User: My starting design is a 65-residue minibinder against dihydrodipicolinate reductase from Rhodobacterales. How does it sit on the target?

Target: MRQFALMIAVSCAVSPVSAAEWRVLNGEEVQAALEGRKLVYGNGAWQEFRASGRTLYNAGRDSWGYWGVRDGKYCSTWPPSDLWACYALESDGAALRFVGDGGDVTTGRYAEQ

Starting binder: GKYYLFYNEEDGILSLYLEKTKKVVQFDEDGNLLPPLPGVSEETAKKIQEKYKPAIEAAVKKIKQ

This is the structural model for those sequences.
């Protein structure tokens, strides 16, 4: 008589829990993180960053502007203005945050496909 | 501080640019605060709206003429 041991393969893919840390992106990383991408913000607004340097921000209505990288920062301008507003960009590997003065932070998550 | 107001007739958005801090805050054609662009918190945007309210109201009046 033979006994069969039922081997249940418990797929314990124990992924190490990585601590989320925010890292400041350099200019090339900012460009790569935004170009051709869409972000959704916590207030329900969203924004597209086109390779052409155009950006569409929508928080209930469309607002078209221009974006680029200057001195390692994300910058944008909104016609008819030609003045640029610039912010450091940080990543934790999954989300992005735009860092303003005085502790202002806006977190964006990539939109689903 | 020095500031500029820009009105875009195509989307109905009034933008306030603060030269010293390089912040932009946006309002609709009635002067209501729009959700802030990334990099400015809602709390900061409300403080800016209050500080520049007379200039915003003057711009709204011109828009409605």
């Amino acid at each position: 008589m033979r006994q069969f041991a039922l081997m249940i393969a418990v797929s314990c893919a124990v992924s190490p829990v990585s601590a989320a840390e925010w890292r400041v992106l350099n200019g090339e990383e900012v460009q790569a993180a935004l170009e051709g991408r869409k972000l959704v913000y916590g207030n329900g607004a969203w924004q597209e960053f086109r390779a052409s340097g155009r950006t569409l921000y929508n928080a209930g209505r469309d607002s078209w502007g221009y974006w680029g990288v200057r001195d390692g920062k994300y910058c944008s301008t909104w016609p008819p203005s030609d003045l640029w507003a610039c912010y450091a960009l940080e990543s934790d590997g999954a989300a992005l945050r735009f860092v303003g003065d005085g502790g202002d932070v806006t977190t964006g998550r990539y939109a689903e496909q | 501080g020095k500031y500029y107001l820009f009105y875009n007739e195509e989307d109905g958005i009034l933008s306030l640019y603060l030269e010293k801090t390089k912040k932009v805050v946006q309002f609709d054609e009635d002067g209501n605060l729009l959700p802030p662009l990334p990099g400015v918190s809602e709390e900061t945007a409300k403080k800016i709206q209050e500080k520049y309210k007379p200039a915003i109201e003057a711009a709204v009046k011109k828009i409605k003429q």

Model: The binder's strands lie against the target stretch from P79 to W84, while binder residues 11 to 13 meet target R61 and S63. A binder loop, P35 to S41, crosses an aromatic patch that includes target Y41, Y57 and F98, and the following helix reaches target D104. All structures and outcomes here are computed predictions, untested by experiment. Each step is compared with the parent, meaning the best design so far.

User: The first step swaps in D11Q and P38L. Binder D11 hydrogen-bonds through its backbone to target R61, and binder P38 nestles against target Y41, Y57, F98 and T106. Will the target be bound less tightly?

Model: Yes, far less tightly, by prediction. The binder has no reliable placement, so there are no new contacts to read. Leucine may fit the aromatic patch less well than the compact proline ring, but either swap could be responsible.

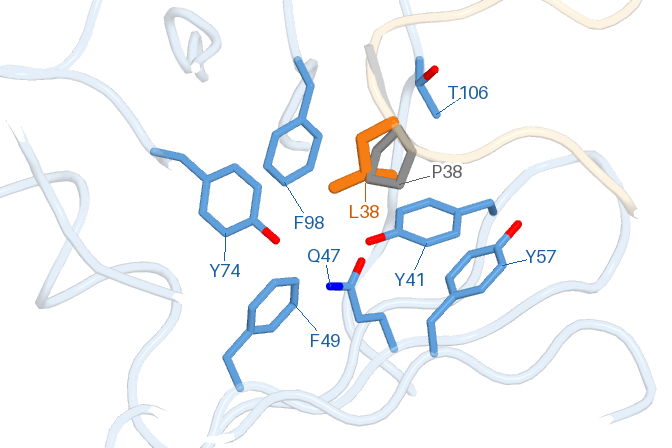
P38L, with the old side chain gray, the new one orange and target residues, including Y41, Y57 and F98, blue. Each close-up shows one of several predicted models, with close polar atoms joined by dashes; only those that persist from model to model count as bonds in the text.

User: Binder N8 hydrogen-bonds to the backbone of target P79, and binder E29 forms a salt bridge with target R61. What is the net effect of N8M with E29K?

Model: A large net loss in predicted binding. M8 rests against target P79 and P80 without the hydrogen bond, and K29 finds no lasting partner. Losing either polar link could matter, as could bringing a positive charge near an arginine.

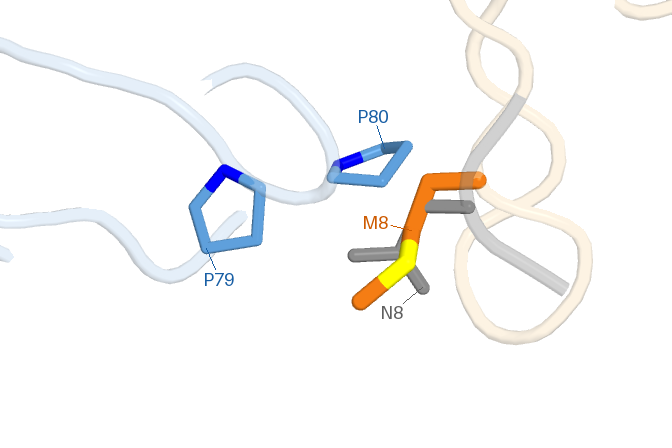
N8M beside target P79 and P80.

User: T44, in the binder's helix, hydrogen-bonds to target D104. True or false: T44D would cost some binding.

Model: True; a great deal of binding is predicted to be lost. A hydroxyl that can donate a hydrogen bond gives way to a negative charge close to target D104, so the likely cause is repulsion between the carboxylates.

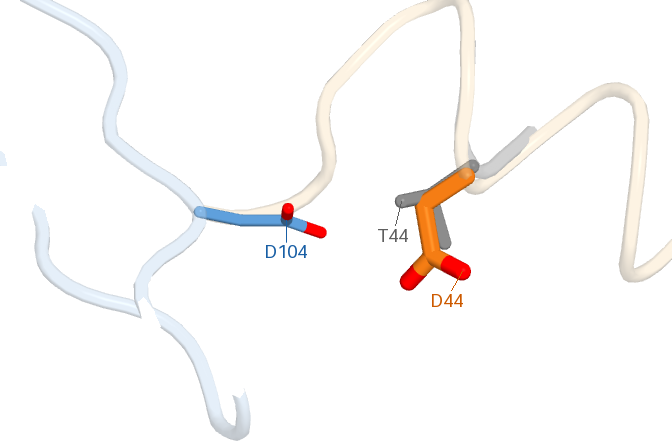
T44D beside target D104.

User: In the binder's loops, E9 has no settled contact, and V40 only grazes target Y87, D104 and T106. Would ordering E9K with V40I give me a better binder?

Model: Yes, a better one is predicted, and it becomes the parent. The larger I40 leans on target Y87, while K9 still has no regular partner. Closer packing is a plausible reason, though the charge reversal could also contribute.

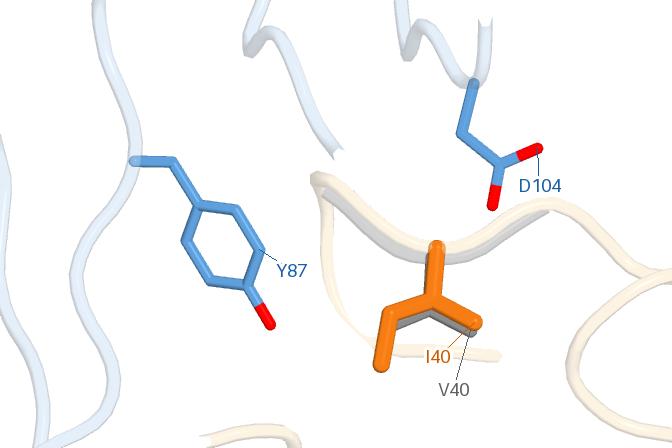
V40I with target Y87 and D104.

User: Binder P38 sits against target Y41, Y57, F98 and T106. What is your verdict on P38T alone: a help, a hindrance or neither?

Model: A major hindrance to modelled binding. T38 keeps the other neighbours but loses target Y57. Proline probably supplies both a nonpolar ring for the aromatic patch and a constrained backbone that shapes the loop.

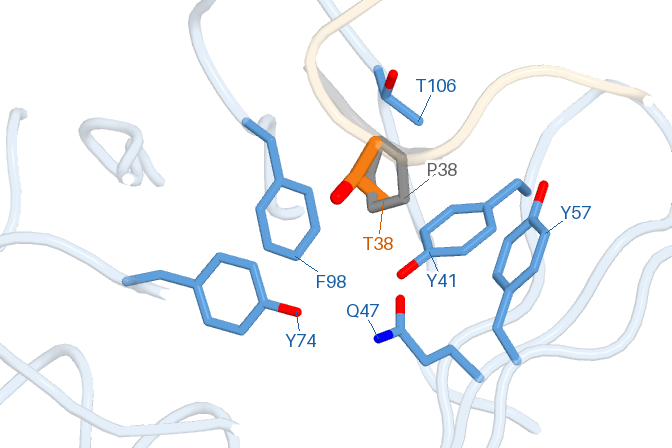
P38T among target Y41, Y57, F98 and T106.

User: In this parent, binder D11 hydrogen-bonds to target S63 as well as R61, and binder K23, on the third strand, makes a salt bridge with target D101. Will D11Y with K23A loosen binding?

Model: Yes, binding is expected to weaken. Y11 keeps the backbone bond and lies against target S63 and W64, but no longer hydrogen-bonds to S63. A23 gives up target D101 and just brushes target Y87, and binder E29 loses its salt bridge. The added packing may not repay the lost polar contacts, though the swaps cannot be judged separately.

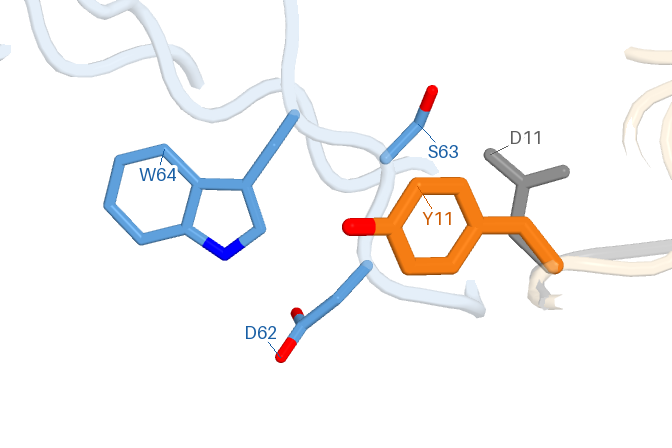
D11Y with target D62, S63 and W64.

User: The backbone of binder loop residue G39 hydrogen-bonds to target T106. What is the net effect of G39L?

Model: A large net loss in computed binding. Leucine reaches target Y74, Y87, F98 and T106, but the backbone bond disappears and the binder shifts. Binder Y17 and P38 pick up contacts, while binder Y4 and F6 come away from target L83. The loop probably needs glycine's small size or backbone freedom to lie this close.

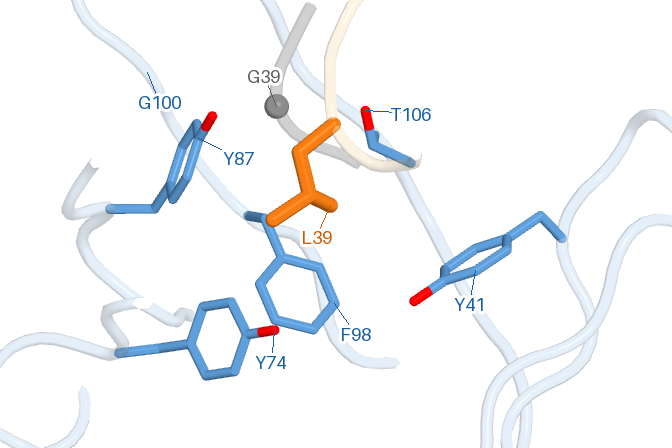
G39L among target Y74, Y87, F98 and T106.

User: Binder D11 has its hydrogen bonds to target R61 and S63. True or false: D11E would cost some binding.

Model: False; it gains predicted binding, and the swap joins E9K and V40I in the parent. E11 keeps those bonds, fits against target S63 and adds a hydrogen bond to the backbone of target W64. The extra methylene seems to give the carboxylate the reach it needs. Binder E29 loses its salt bridge to target R61, which suggests that link is dispensable.

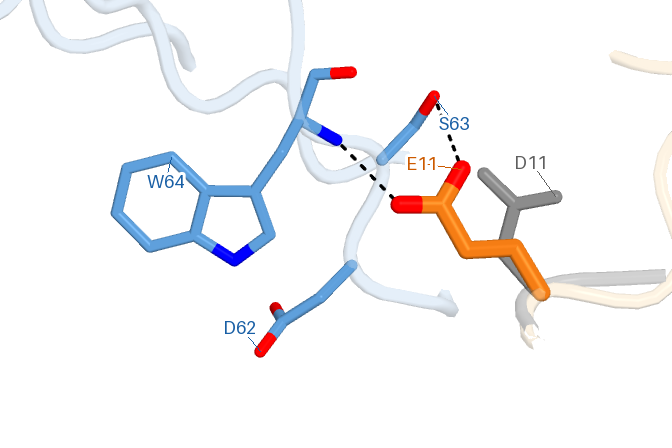
D11E with target D62, S63 and W64.

User: Binder V24, on the third strand, skims target A85, and binder G39 has its backbone bond to target T106. Will the target be held less tightly after V24K with G39V?

Model: Yes, much less tightly in the prediction, which settles on no trustworthy arrangement of the complex. Given G39L, crowding by the branched valine is a reasonable suspect, but V24K may share the blame.

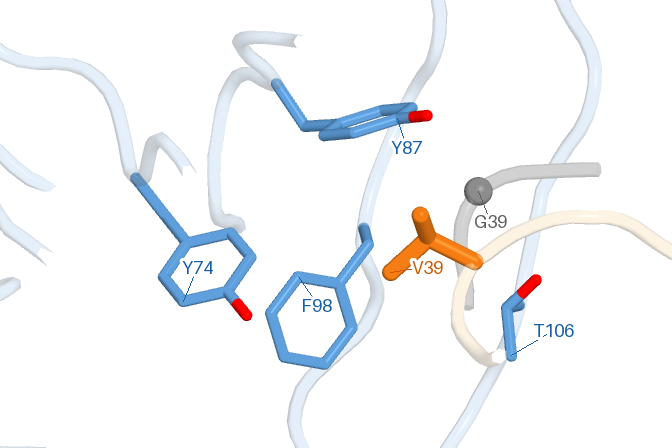
G39V with target Y74, Y87, F98 and T106.

User: Binder loop residue P36 hydrogen-bonds through its backbone to target Y57. Would ordering P36Q give me a better binder?

Model: No, a roughly equivalent one is predicted, so the parent stays. Q36 makes the same backbone bond, which may be why the swap is tolerated. Meanwhile, binder K23 trades its packing against target D101 for contacts with target C86 and Y87.

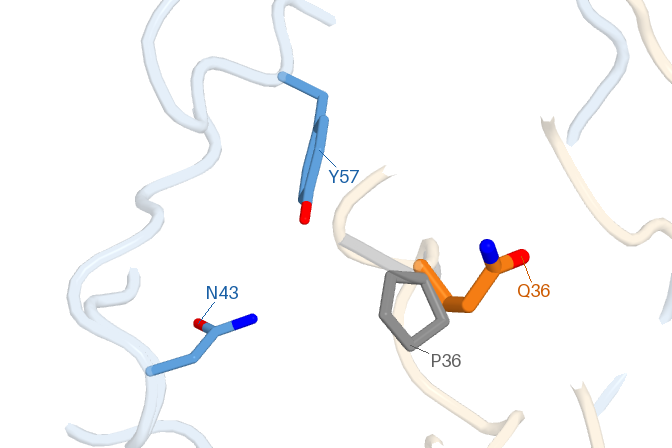
P36Q near target N43 and Y57.

User: Binder E11 bonds to target R61, S63 and W64, while binder I40 now only grazes target Y87, D104 and T106. Is E11K with I40L a help, a hindrance or neither?

Model: Neither, really, for predicted binding, and the swaps are not kept. K11 loses the hydrogen bonds and merely brushes target R61 and D62, and L40 lightly touches target D104 and T106. Binder Y17 gains contacts with target W78, P79 and P80, while binder Y4 and F6 leave target L83. That rearrangement may offset what position 11 gives up.

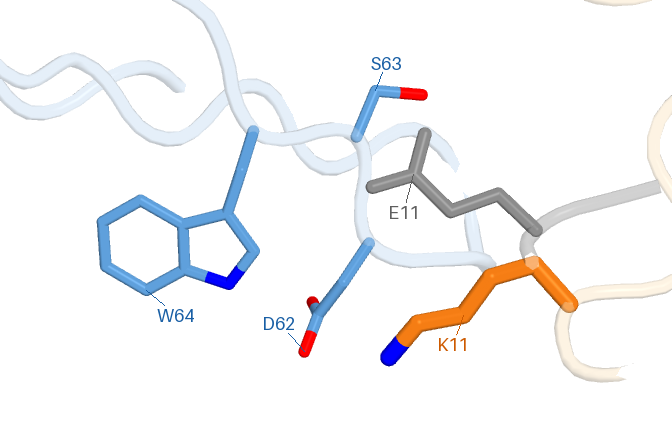
E11K with target D62, S63 and W64.

User: Binder G12, like its neighbour E11, has a backbone bond to target R61. What is the net effect of E11V with G12S?

Model: A net loss in modelled binding. The backbone bonds survive, but V11 lacks glutamate's links to target S63 and W64, and binder K23 moves toward target C86 and Y87. The missing links are a likely cause, although this step cannot separate out the serine's effect.

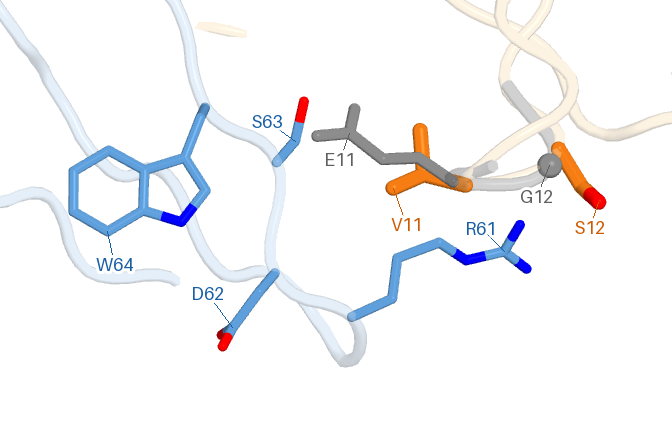
E11V and G12S with target R61, D62, S63 and W64.

User: Back at binder P36, with its backbone bond to target Y57, true or false: P36N would cost some binding.

Model: True, and the predicted loss is large. N36 retains the bond, while binder N8 slips off target P80. With glutamine tolerated here, the contacts do not explain so steep a drop.

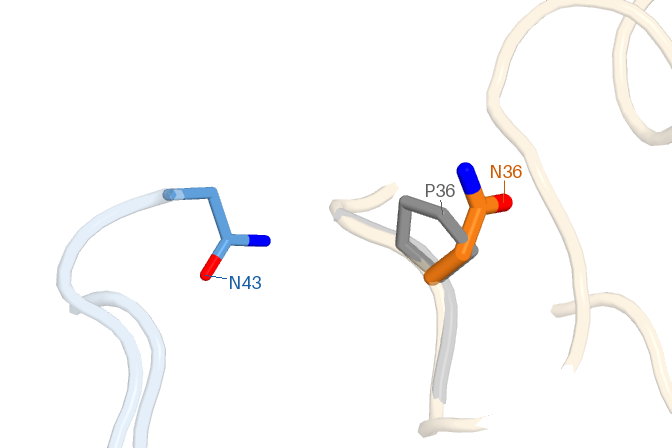
P36N near target N43.

User: Binder K23 pairs with target D101, and binder loop residue L37 rests on target Y57 and W78. Would ordering K23R with L37G give me a better binder?

Model: No, a far worse one, according to the prediction. R23 still touches target D101, but bonds to its backbone in place of the salt bridge. G37 hardly reaches target Y57 and T106. Binder P38 also loses target Y57, binder E11 its backbone bond to target R61, and binder N8 its packing against target P80. Removing leucine plausibly unseats the loop, but neither swap is isolated.

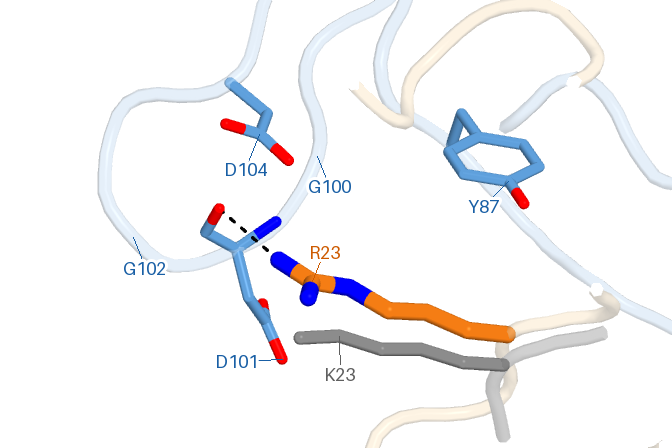
K23R near target Y87, D101 and D104.

User: Binder E11 reaches target S63 and W64 with its side chain. What is your verdict on E11V by itself?

Model: A hindrance to predicted binding. V11 keeps only the backbone bond to target R61, and binder K23 again moves toward target C86 and Y87. Valine therefore does harm without G12S. Perhaps this polar edge suits a long, polar side chain, which would also fit the tolerated lysine variant.

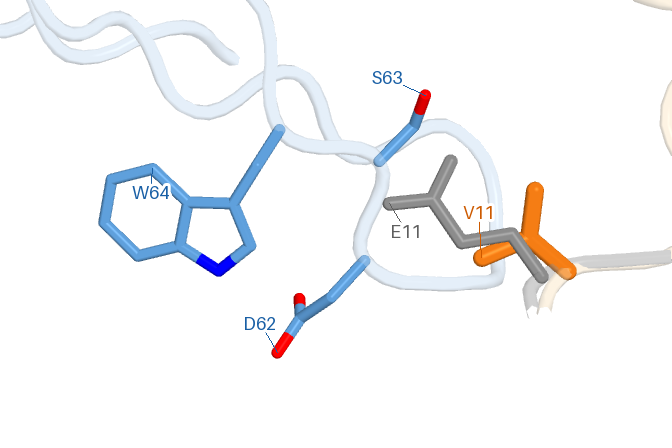
E11V with target D62, S63 and W64.

User: Q26, on the binder's third strand, makes only glancing contact with target W78. Will the target be bound less tightly after Q26R?

Model: No, more tightly, by prediction, and the swap is carried forward. R26 hydrogen-bonds to target S63, and binder L34 settles against target R61. Arginine's length probably lets it reach a partner that glutamine cannot.

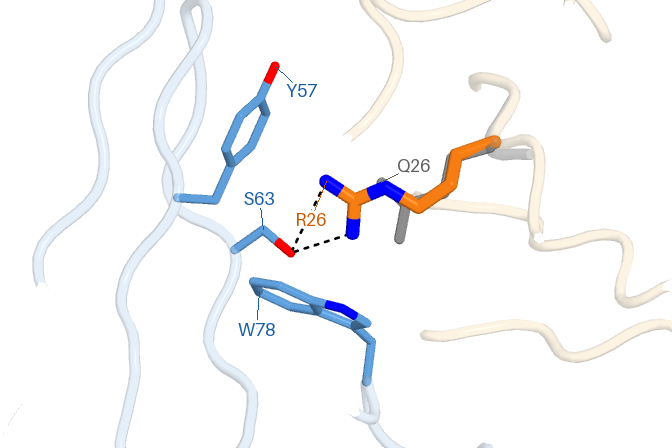
Q26R with target Y57, S63 and W78.

User: Which design comes out best overall?

Model: The one carrying E9K, D11E, Q26R and V40I. Its predicted binding is far better than the starting design's, and its interface is modelled with confidence.

Final binder: GKYYLFYNKEEGILSLYLEKTKKVVRFDEDGNLLPPLPGISEETAKKIQEKYKPAIEAAVKKIKQ

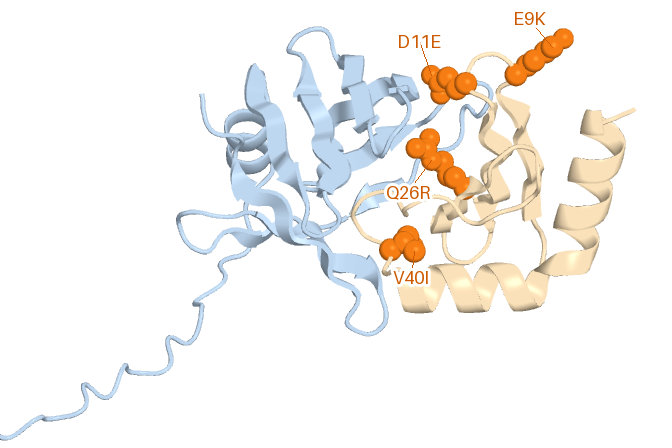
The whole final complex, with the target pale blue, the binder pale orange and the side chains that differ from the start as orange spheres.

User: What does this target want from a binder?

Model: The predictions favor a closely fitted loop over the target's aromatic patch, with binder L37 on target Y57 and W78, proline at binder position 38, and glycine at 39 against target T106. Beside it, target D104 is suited by hydroxyls, those of binder S41 and T44. Binder Y4, F6 and Y17 supply aromatic rings around target L83, although no swap probes them.

Around target S63, the predictions favor long, hydrogen-bonding side chains: glutamate at binder position 11 and arginine at 26. Binder K9 and I40 are supported only as a pair.

On the binder, they argue against a negative charge at 44, bulk at 39, replacing the proline at 38, valine at 11, asparagine at 36 and probably stripping the side chain from 37. Extra hydrophobic contact seems a poor trade when it costs a hydrogen bond and pushes the binder out of place.